Mutating a nanobody against a bacterial flavodoxin-like protein

The target is a bacterial flavodoxin-like fold domain-containing protein: MNILVVFAHPNYNQSIINRRFVEEIKKICAIDFHPLNELYPDGKIDIPFEKNALLRADRVVFQFPLHWYNVTPILKKYVENVLEHGFAYGLDGDKLKGKEFLTAVTVGGPEEAYSRSSANSFTMDDFIKPFEQTAMLTGMNFRKTYAVYNALTLGRENNESKLAQLAKEFIHHITDPYLDPSMKRNVS

The starting nanobody, numbered sequentially like the target: EVQLVESGGGLVQPGGSLRLSCAASGVTFRVYGEGWFRQAPGKGREFVATHFSSDTSGRTNYADSVKGRFTISRDNAGNSVYLQMNSLRAEDTAVYYCLFYIYRDGPNGFSFLYWGQGTQVTVSS

Predicted complex (target, then binder):
């Protein structure tokens, strides 16, 4: 399974968690890692290059910090420029159909802040709905989001044992074939 | 494994010049792009210059703060990238990191961004 990670963190080298996740991605031979901010510092996306990566991928992961409850600017530009009519949707726009799609997000606050009984009136699932709708429009199969909460606290603590465990969980999630509900685990 | 080693940093007076070099080893895949970022104390890494040679033809980009003063170049035969820095200013003081973006198509295809260890440039009178 080929996995495309479209990574859109404006300064991941200052993020202890995201740096650790990127180090683990590096170890996986079947991951195409596209750090958009470093690849396109002028915001001019290489559309043929990105379309080819999408065509090769079986699973597409958008990895970003949830800034102002949404994507970072370069990721929005990626969606606007790369997921265009005649490729991702519309007439003859069936090129992403059947691929798996998920988000991997980091947030500064605790998980409790993303419940209906919290300071935020909406859950994490609510904030992810635009991506689920994007998957429906493009014919991709939306899969369960991976979310890391308390990113600010985890960054300040910088505990290698915790970071290593989170990185293992992250890799396990984005590579898990059983995110597809039609897949069955081997049972004897 | 891909390893990047920067050199050519140092202490220079305002208005001076330096040439940074970055040598890549262990490159067994296509190189789709190379560049330089820099990091001043307490700040994130910021874009300086990139050159991408993807299927859409090469594109060279410079940060506005260095345009006309810095020039990125590459050794066509080797895996080395250079940054010629002229008319240096105090605000150019930073650790300079080279990067390479390596790409491979096909079964077990992957891509990844590799950073060097950094070289210090200090512009002070």

Every structure and binding outcome described here is a computational prediction, not a measurement.

1. The starting design is the first incumbent, and Y101T+F110W changes its CDR3. Binder Y101 hydrogen-bonds to target H34 and the F33 backbone and packs against P35, L39 and F49, while binder F110 makes a backbone hydrogen bond to target D32. Should these mutations be made, predicted recognition of the target deteriorates sharply. No reliable pose emerges. Threonine probably cannot span the surface that tyrosine covers, though either mutation could contribute.

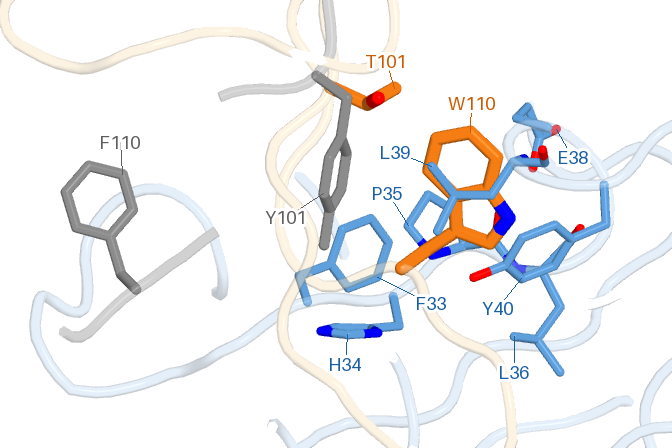
Y101T+F110W laid onto the incumbent's pose near target F33, H34, P35 and L39, with old side chains gray, new ones orange and target residues blue. Only one of the repeated predictions is pictured each time, with dashes for its possible hydrogen bonds; the text follows the consensus of the predictions, so the two can differ.

2. S54T+Y103R alters a CDR2 serine that hydrogen-bonds to target D46 and a CDR3 tyrosine that rests on target F49. Owing to this pair, the modelled complex weakens greatly. Its pose is too uncertain to read. Threonine keeps a hydroxyl but adds a methyl group, and arginine trades a ring for a charge; which matters is unresolved.

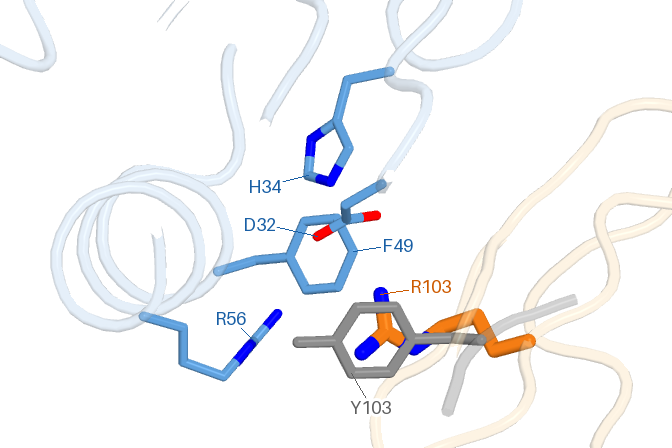
Y103R with target D32, H34, F49 and R56.

3. S54T+F110Y again changes the binder serine bonded to target D46, now with the phenylalanine whose backbone bonds to target D32. After these mutations, the binder shows a large loss in predicted affinity relative to the incumbent. The model cannot place it with confidence. Both variants containing S54T fare badly, hinting that a branched side chain fits poorly there, although it is never tested alone.

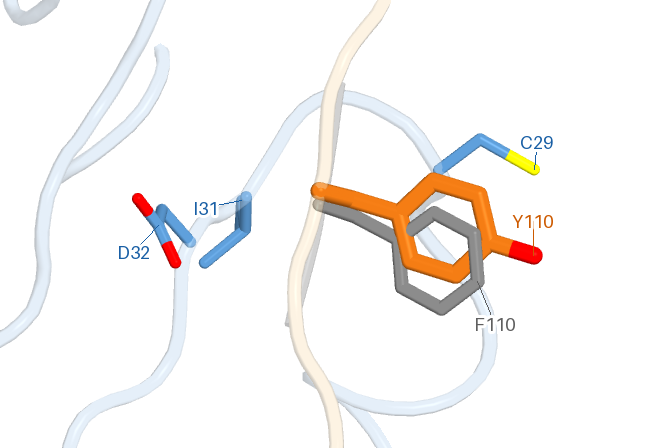
F110Y with target C29, I31 and D32.

4. S57I+Y103R replaces a CDR2 serine with no stable target contact and the CDR3 tyrosine lying against target F49. This variant is predicted to lose much of its affinity. Binder I57 touches target D46, and binder R103 keeps the F49 contact and forms a salt bridge with target D32, but sits near the positive target R56. Binder E1 loses its salt bridge to target K26, and binder F112 leaves target I25. Repulsion may offset the new bridge here, but the contacts do not clearly explain so large a drop.

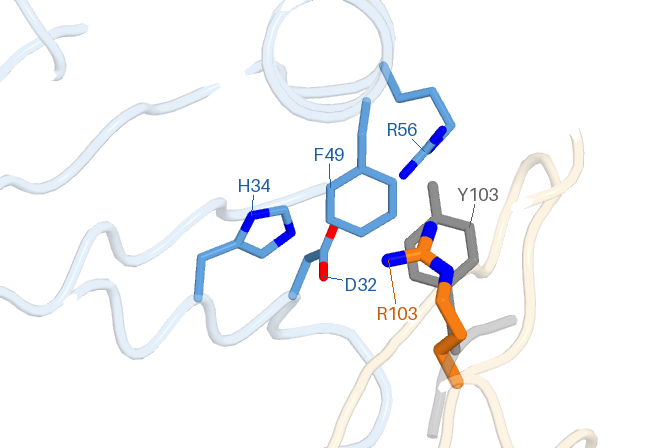
Y103R beside target D32, H34, F49 and R56.

5. Y32A+R59Q changes a CDR1 tyrosine packed against target F49 and a CDR2 arginine that forms a salt bridge with target D42. Compared with the incumbent, it produces far looser predicted binding. No dependable pose is found. Alanine has no ring to cover F49 and glutamine has no charge to pair with D42, so either loss is a plausible cause.

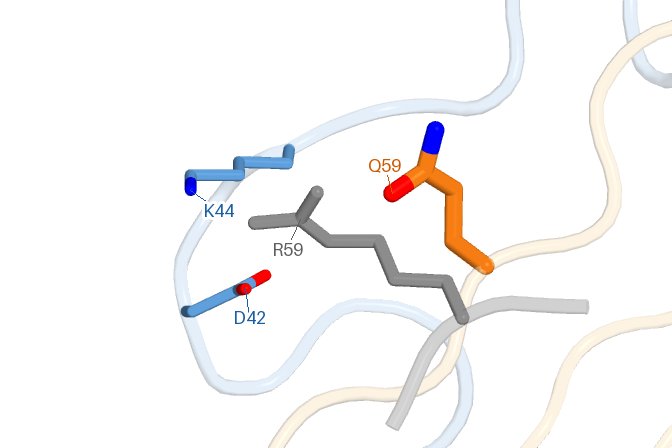
R59Q with target D42 and K44.

6. D55Q+Y101I alters a CDR2 aspartate with no lasting contact and the CDR3 tyrosine that reaches target F33, H34, P35, L39 and F49. Should both be made, recognition is expected to deteriorate severely. The binder's placement becomes uncertain. Isoleucine has neither tyrosine's flat ring nor its hydroxyl, so hydrophobicity alone seems insufficient at position 101, though D55Q may contribute.

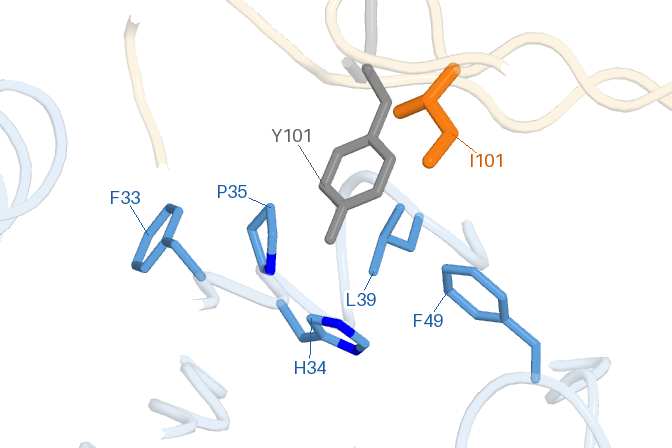
Y101I with target F33, H34, P35, L39 and F49.

7. Y32Q+F52Q puts glutamine in place of binder Y32, which touches target F49, and CDR2 residue F52, which touches target L39. Owing to these mutations, the predicted complex weakens markedly. There is no trustworthy pose to inspect. Polar amides are likely poor substitutes for aromatic rings against this hydrophobic patch.

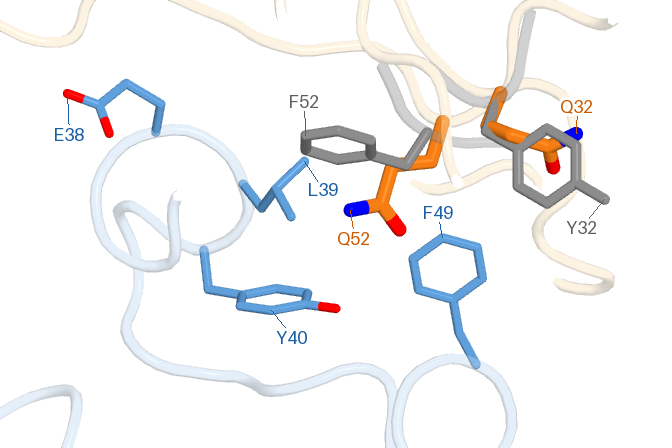
Y32Q+F52Q laid onto the incumbent's pose, with target E38, L39, Y40 and F49.

8. Y32L+Y101K replaces both binder tyrosines that meet target F49, including the one bonded to target F33 and H34. After this change, computed affinity falls far below the incumbent's. The model settles on no convincing pose. Lysine would bring a charge onto a largely nonpolar surface. Every replacement of either tyrosine accompanies a large loss, suggesting that the rings matter, though each comes with a second mutation.

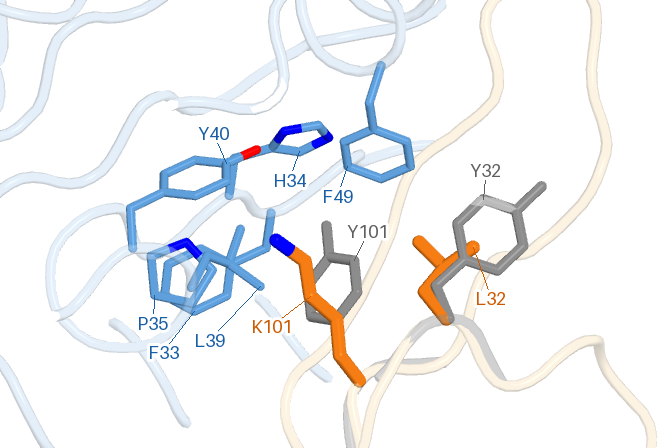
Y32L+Y101K laid onto the incumbent's pose, with target F33, H34, P35, L39, Y40 and F49.

9. G33L+S57I enlarges small residues in CDR1 and CDR2, neither of which has a steady hold on the target. The variant is predicted to gain affinity and becomes the incumbent. Binder L33 packs against target L39, while binder F52 shifts from L39 to target Y40; binder I57 makes no consistent contact. The salt bridge from binder E1 to target K26 disappears, so it seems dispensable. Leucine filling space beside L39 is the likeliest explanation, although its effect is not isolated.

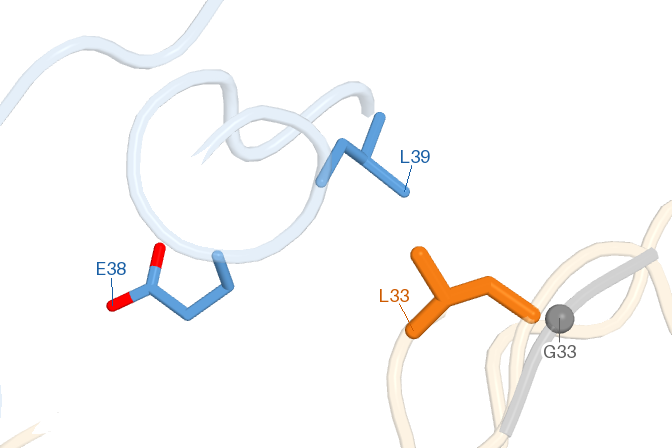
G33L with target E38 and L39.

10. T50S+F110W changes a CDR2 threonine that grazes target E38 and P41, and binder F110, which now packs on target C29 as well as bonding to D32. Compared with the incumbent, it produces roughly equivalent predicted binding and is not kept. Binder S50 still grazes P41, and W110 retains C29 without the D32 bond, while binder F52 loses target Y40. The larger ring apparently fits but adds nothing. This tolerance points toward Y101T as the main problem in trial 1.

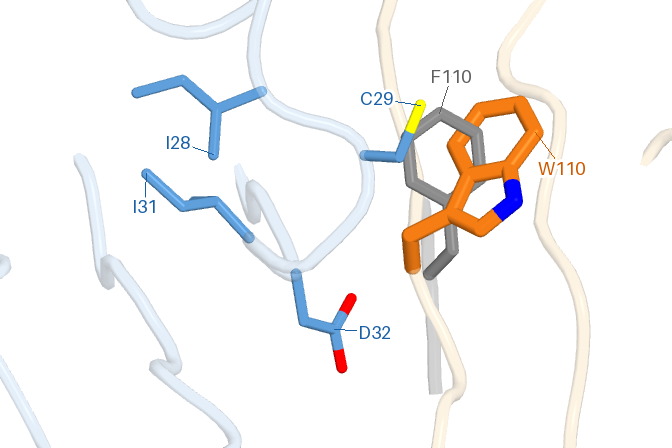
F110W with target I28, C29, I31 and D32.

11. R59E+G109R reverses the charge of binder R59, which pairs with target D42 and hydrogen-bonds to the K44 backbone, and replaces a CDR3 glycine that brushes target A30, D32 and R56. Should these mutations be made, predicted recognition deteriorates greatly. Binder E59 has no stable contact. Binder R109 forms a salt bridge with target D32 but presses against the like-charged R56. Binder P107 also loses its bond to target N2, and F110 leaves target C29. Both new charges probably sit badly, one near an acid and the other against a base.

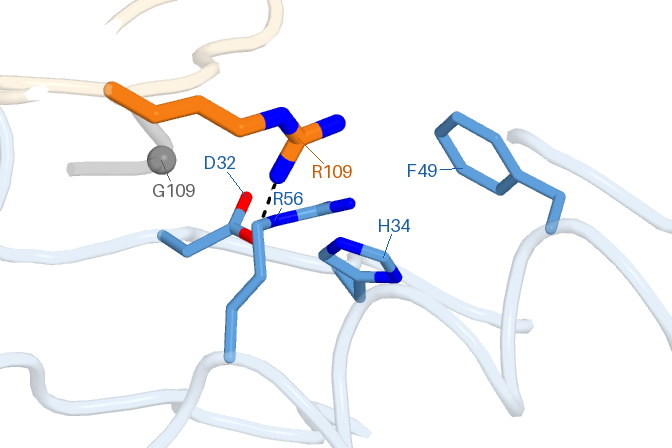
G109R with target D32, H34, F49 and R56.

12. N108R+F110Y alters a CDR3 asparagine that only skims target N2 and the phenylalanine contacting target C29 and D32. Owing to this pair, the modelled complex strengthens, and the variant becomes the incumbent. Binder R108 still only skims N2. Binder Y110 gives up the D32 bond but hydrogen-bonds to the target K26 backbone and packs against I28 and C29. The added hydroxyl plausibly anchors the ring, although R108 may contribute. The result also casts more suspicion on S54T in trial 3.

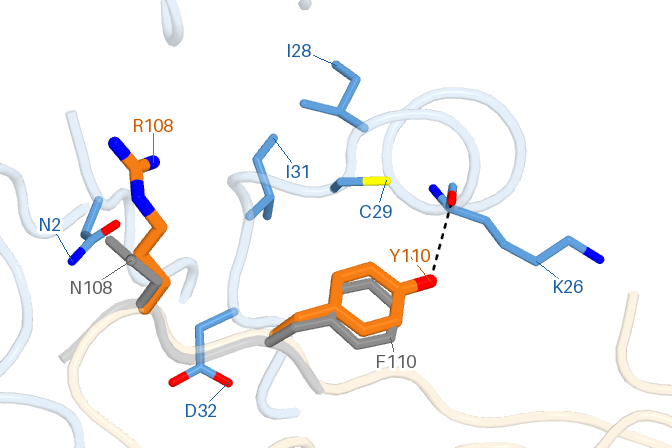
N108R+F110Y with target N2, K26, I28, C29, I31 and D32.

13. L33A+F112P changes the binder leucine on target L39 and a CDR3 phenylalanine nestled among target V22, I25, K26 and F33. After these mutations, the binder shows a steep loss in predicted affinity. No credible pose remains. Both remove hydrophobic bulk, and proline may also distort the backbone next to binder S111, which pairs with a target strand. The starting design manages with glycine at 33, making F112P the stronger suspect.

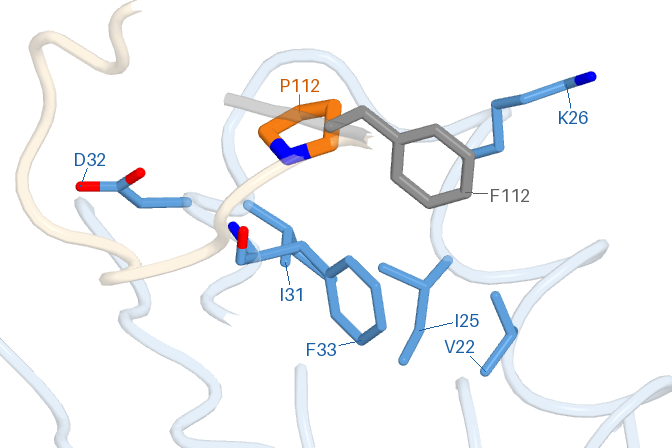
L33A+F112P laid onto the incumbent's pose, with target V22, I25, K26, I31, D32 and F33.

14. L33R+Y110W replaces the binder leucine against target L39 and the tyrosine that bonds to target K26 and covers I28 and C29. The variant is expected to lose a great deal of affinity. Binder R33 still packs on L39 and hydrogen-bonds to its backbone, while W110 keeps only C29. Binder Y32 gains target D46, but binder R59 loses its bond to target K44 and Y101 leaves target P35. Losing the tyrosine hydroxyl and crowding a charge into the hydrophobic patch probably both cost something.

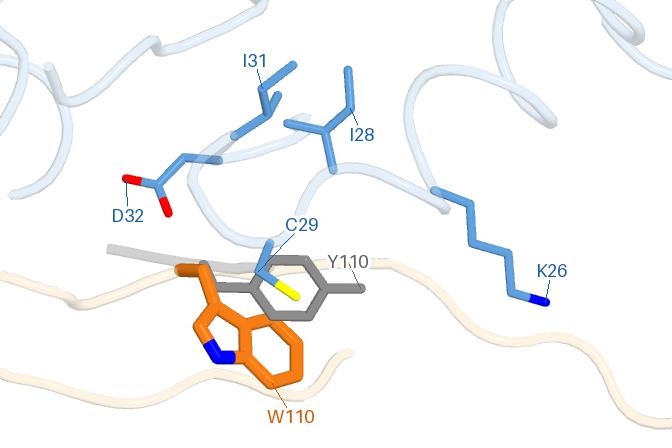
Y110W with target K26, I28, C29, I31 and D32.

15. R104S+F112D changes a CDR3 arginine in faint contact with target C29 and the phenylalanine lying on target V22, I25, K26 and F33. Compared with the incumbent, it produces looser predicted binding. Binder S104 has no steady contact, and D112 touches only K26. Binder Y103 gains packing on target F49 and L113 a backbone bond to K26, but Y110 loses its K26 bond and C29 contact, and P107 its bond to target N2. Aspartate likely leaves the hydrophobic site unfilled and unsettles the loop.

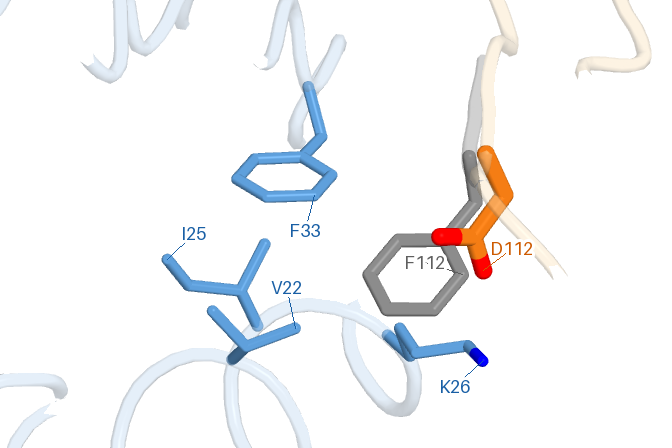
F112D with target V22, I25, K26 and F33.

16. Y103R+G109I alters binder Y103, now barely reaching target F49, and G109, which lies loosely near target N2, C29 to D32, and R56. Should both be made, predicted recognition improves, and this variant takes over as incumbent. Binder R103 forms a salt bridge with target D32 and packs on F49. Binder I109 packs against D32 and R56, with a backbone bond to N2. Binder F52 gains target L39, D46 and F49, while Y32 loses L39 and D46, and Y101 loses F49. Y103R fares badly in trials 2 and 4, so its value seems to depend on context: here it gives up little packing, and neutral isoleucine may fill the gap by R56 without adding repulsion.

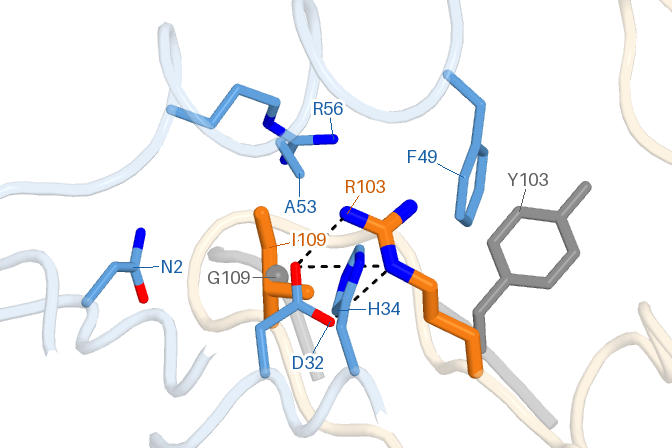
Y103R+G109I with target N2, D32, H34, F49, A53 and R56.

17. T56G+P107Y replaces a CDR2 threonine that hydrogen-bonds to target D46 and packs on P48, and a CDR3 proline whose backbone bonds to target N2. With these mutations, the predicted complex stays about as strong as before, and the incumbent remains. Binder G56 loses those contacts, while Y107 keeps the backbone bond, which needs no particular side chain. Binder I57 loses packing on target D46, and Y110 on target K26. These contacts appear to matter little, unless the mutations offset each other.

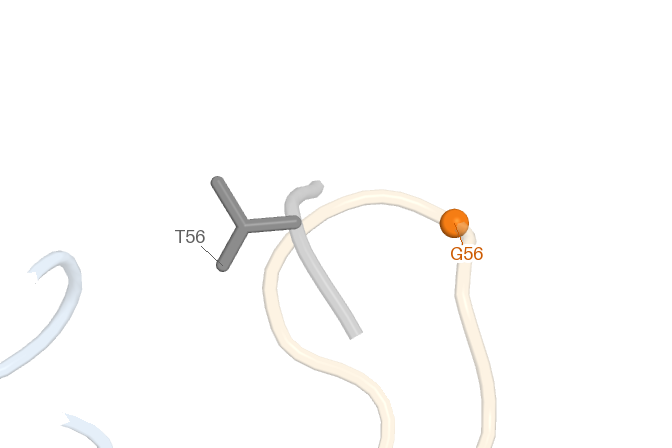
T56G with the old binder laid onto the new pose and no target residue close enough to draw.

The best design comes from trial 16 and carries G33L+S57I+Y103R+N108R+G109I+F110Y. It has a confidently modelled interface and is predicted to bind far better than the start: EVQLVESGGGLVQPGGSLRLSCAASGVTFRVYLEGWFRQAPGKGREFVATHFSSDTIGRTNYADSVKGRFTISRDNAGNSVYLQMNSLRAEDTAVYYCLFYIRRDGPRIYSFLYWGQGTQVTVSS

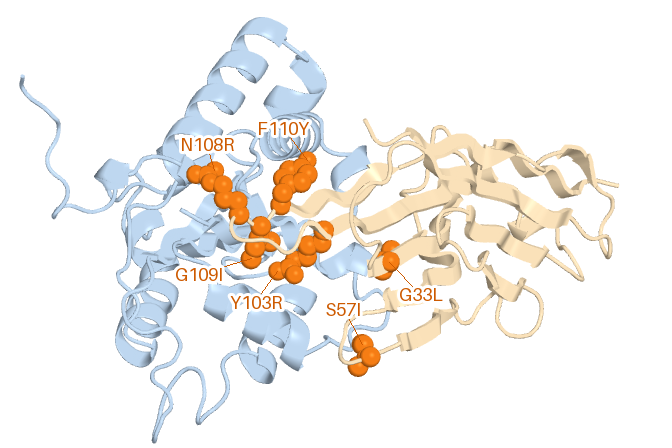
The final complex, with the target pale blue, the binder pale orange and side chains that differ from the start as orange spheres.

Since the mutations come in pairs, preferences at single positions remain inferences. The predictions favor hydrophobic cover over target P35, L39 and F49, supplied by aromatic binder residues at 32, 52 and 101 and leucine at 33. They also favor binder F112 against target V22, K26 and F33, with S111 pairing along the target strand and Y110 offering a hydroxyl to the target K26 backbone.

Around this core, the predictions favor binder R59 opposite target D42 and the small S54 beside target D46. Near target D32 and R56, they favor binder R103 together with neutral I109, while binder D105 pairs with R56. Binder positions 50, 56 and 107 appear more forgiving. The changes to avoid are stripping the core rings, putting charge into the hydrophobic sites, placing an acid at binder 59, and setting an arginine at binder 109 against target R56.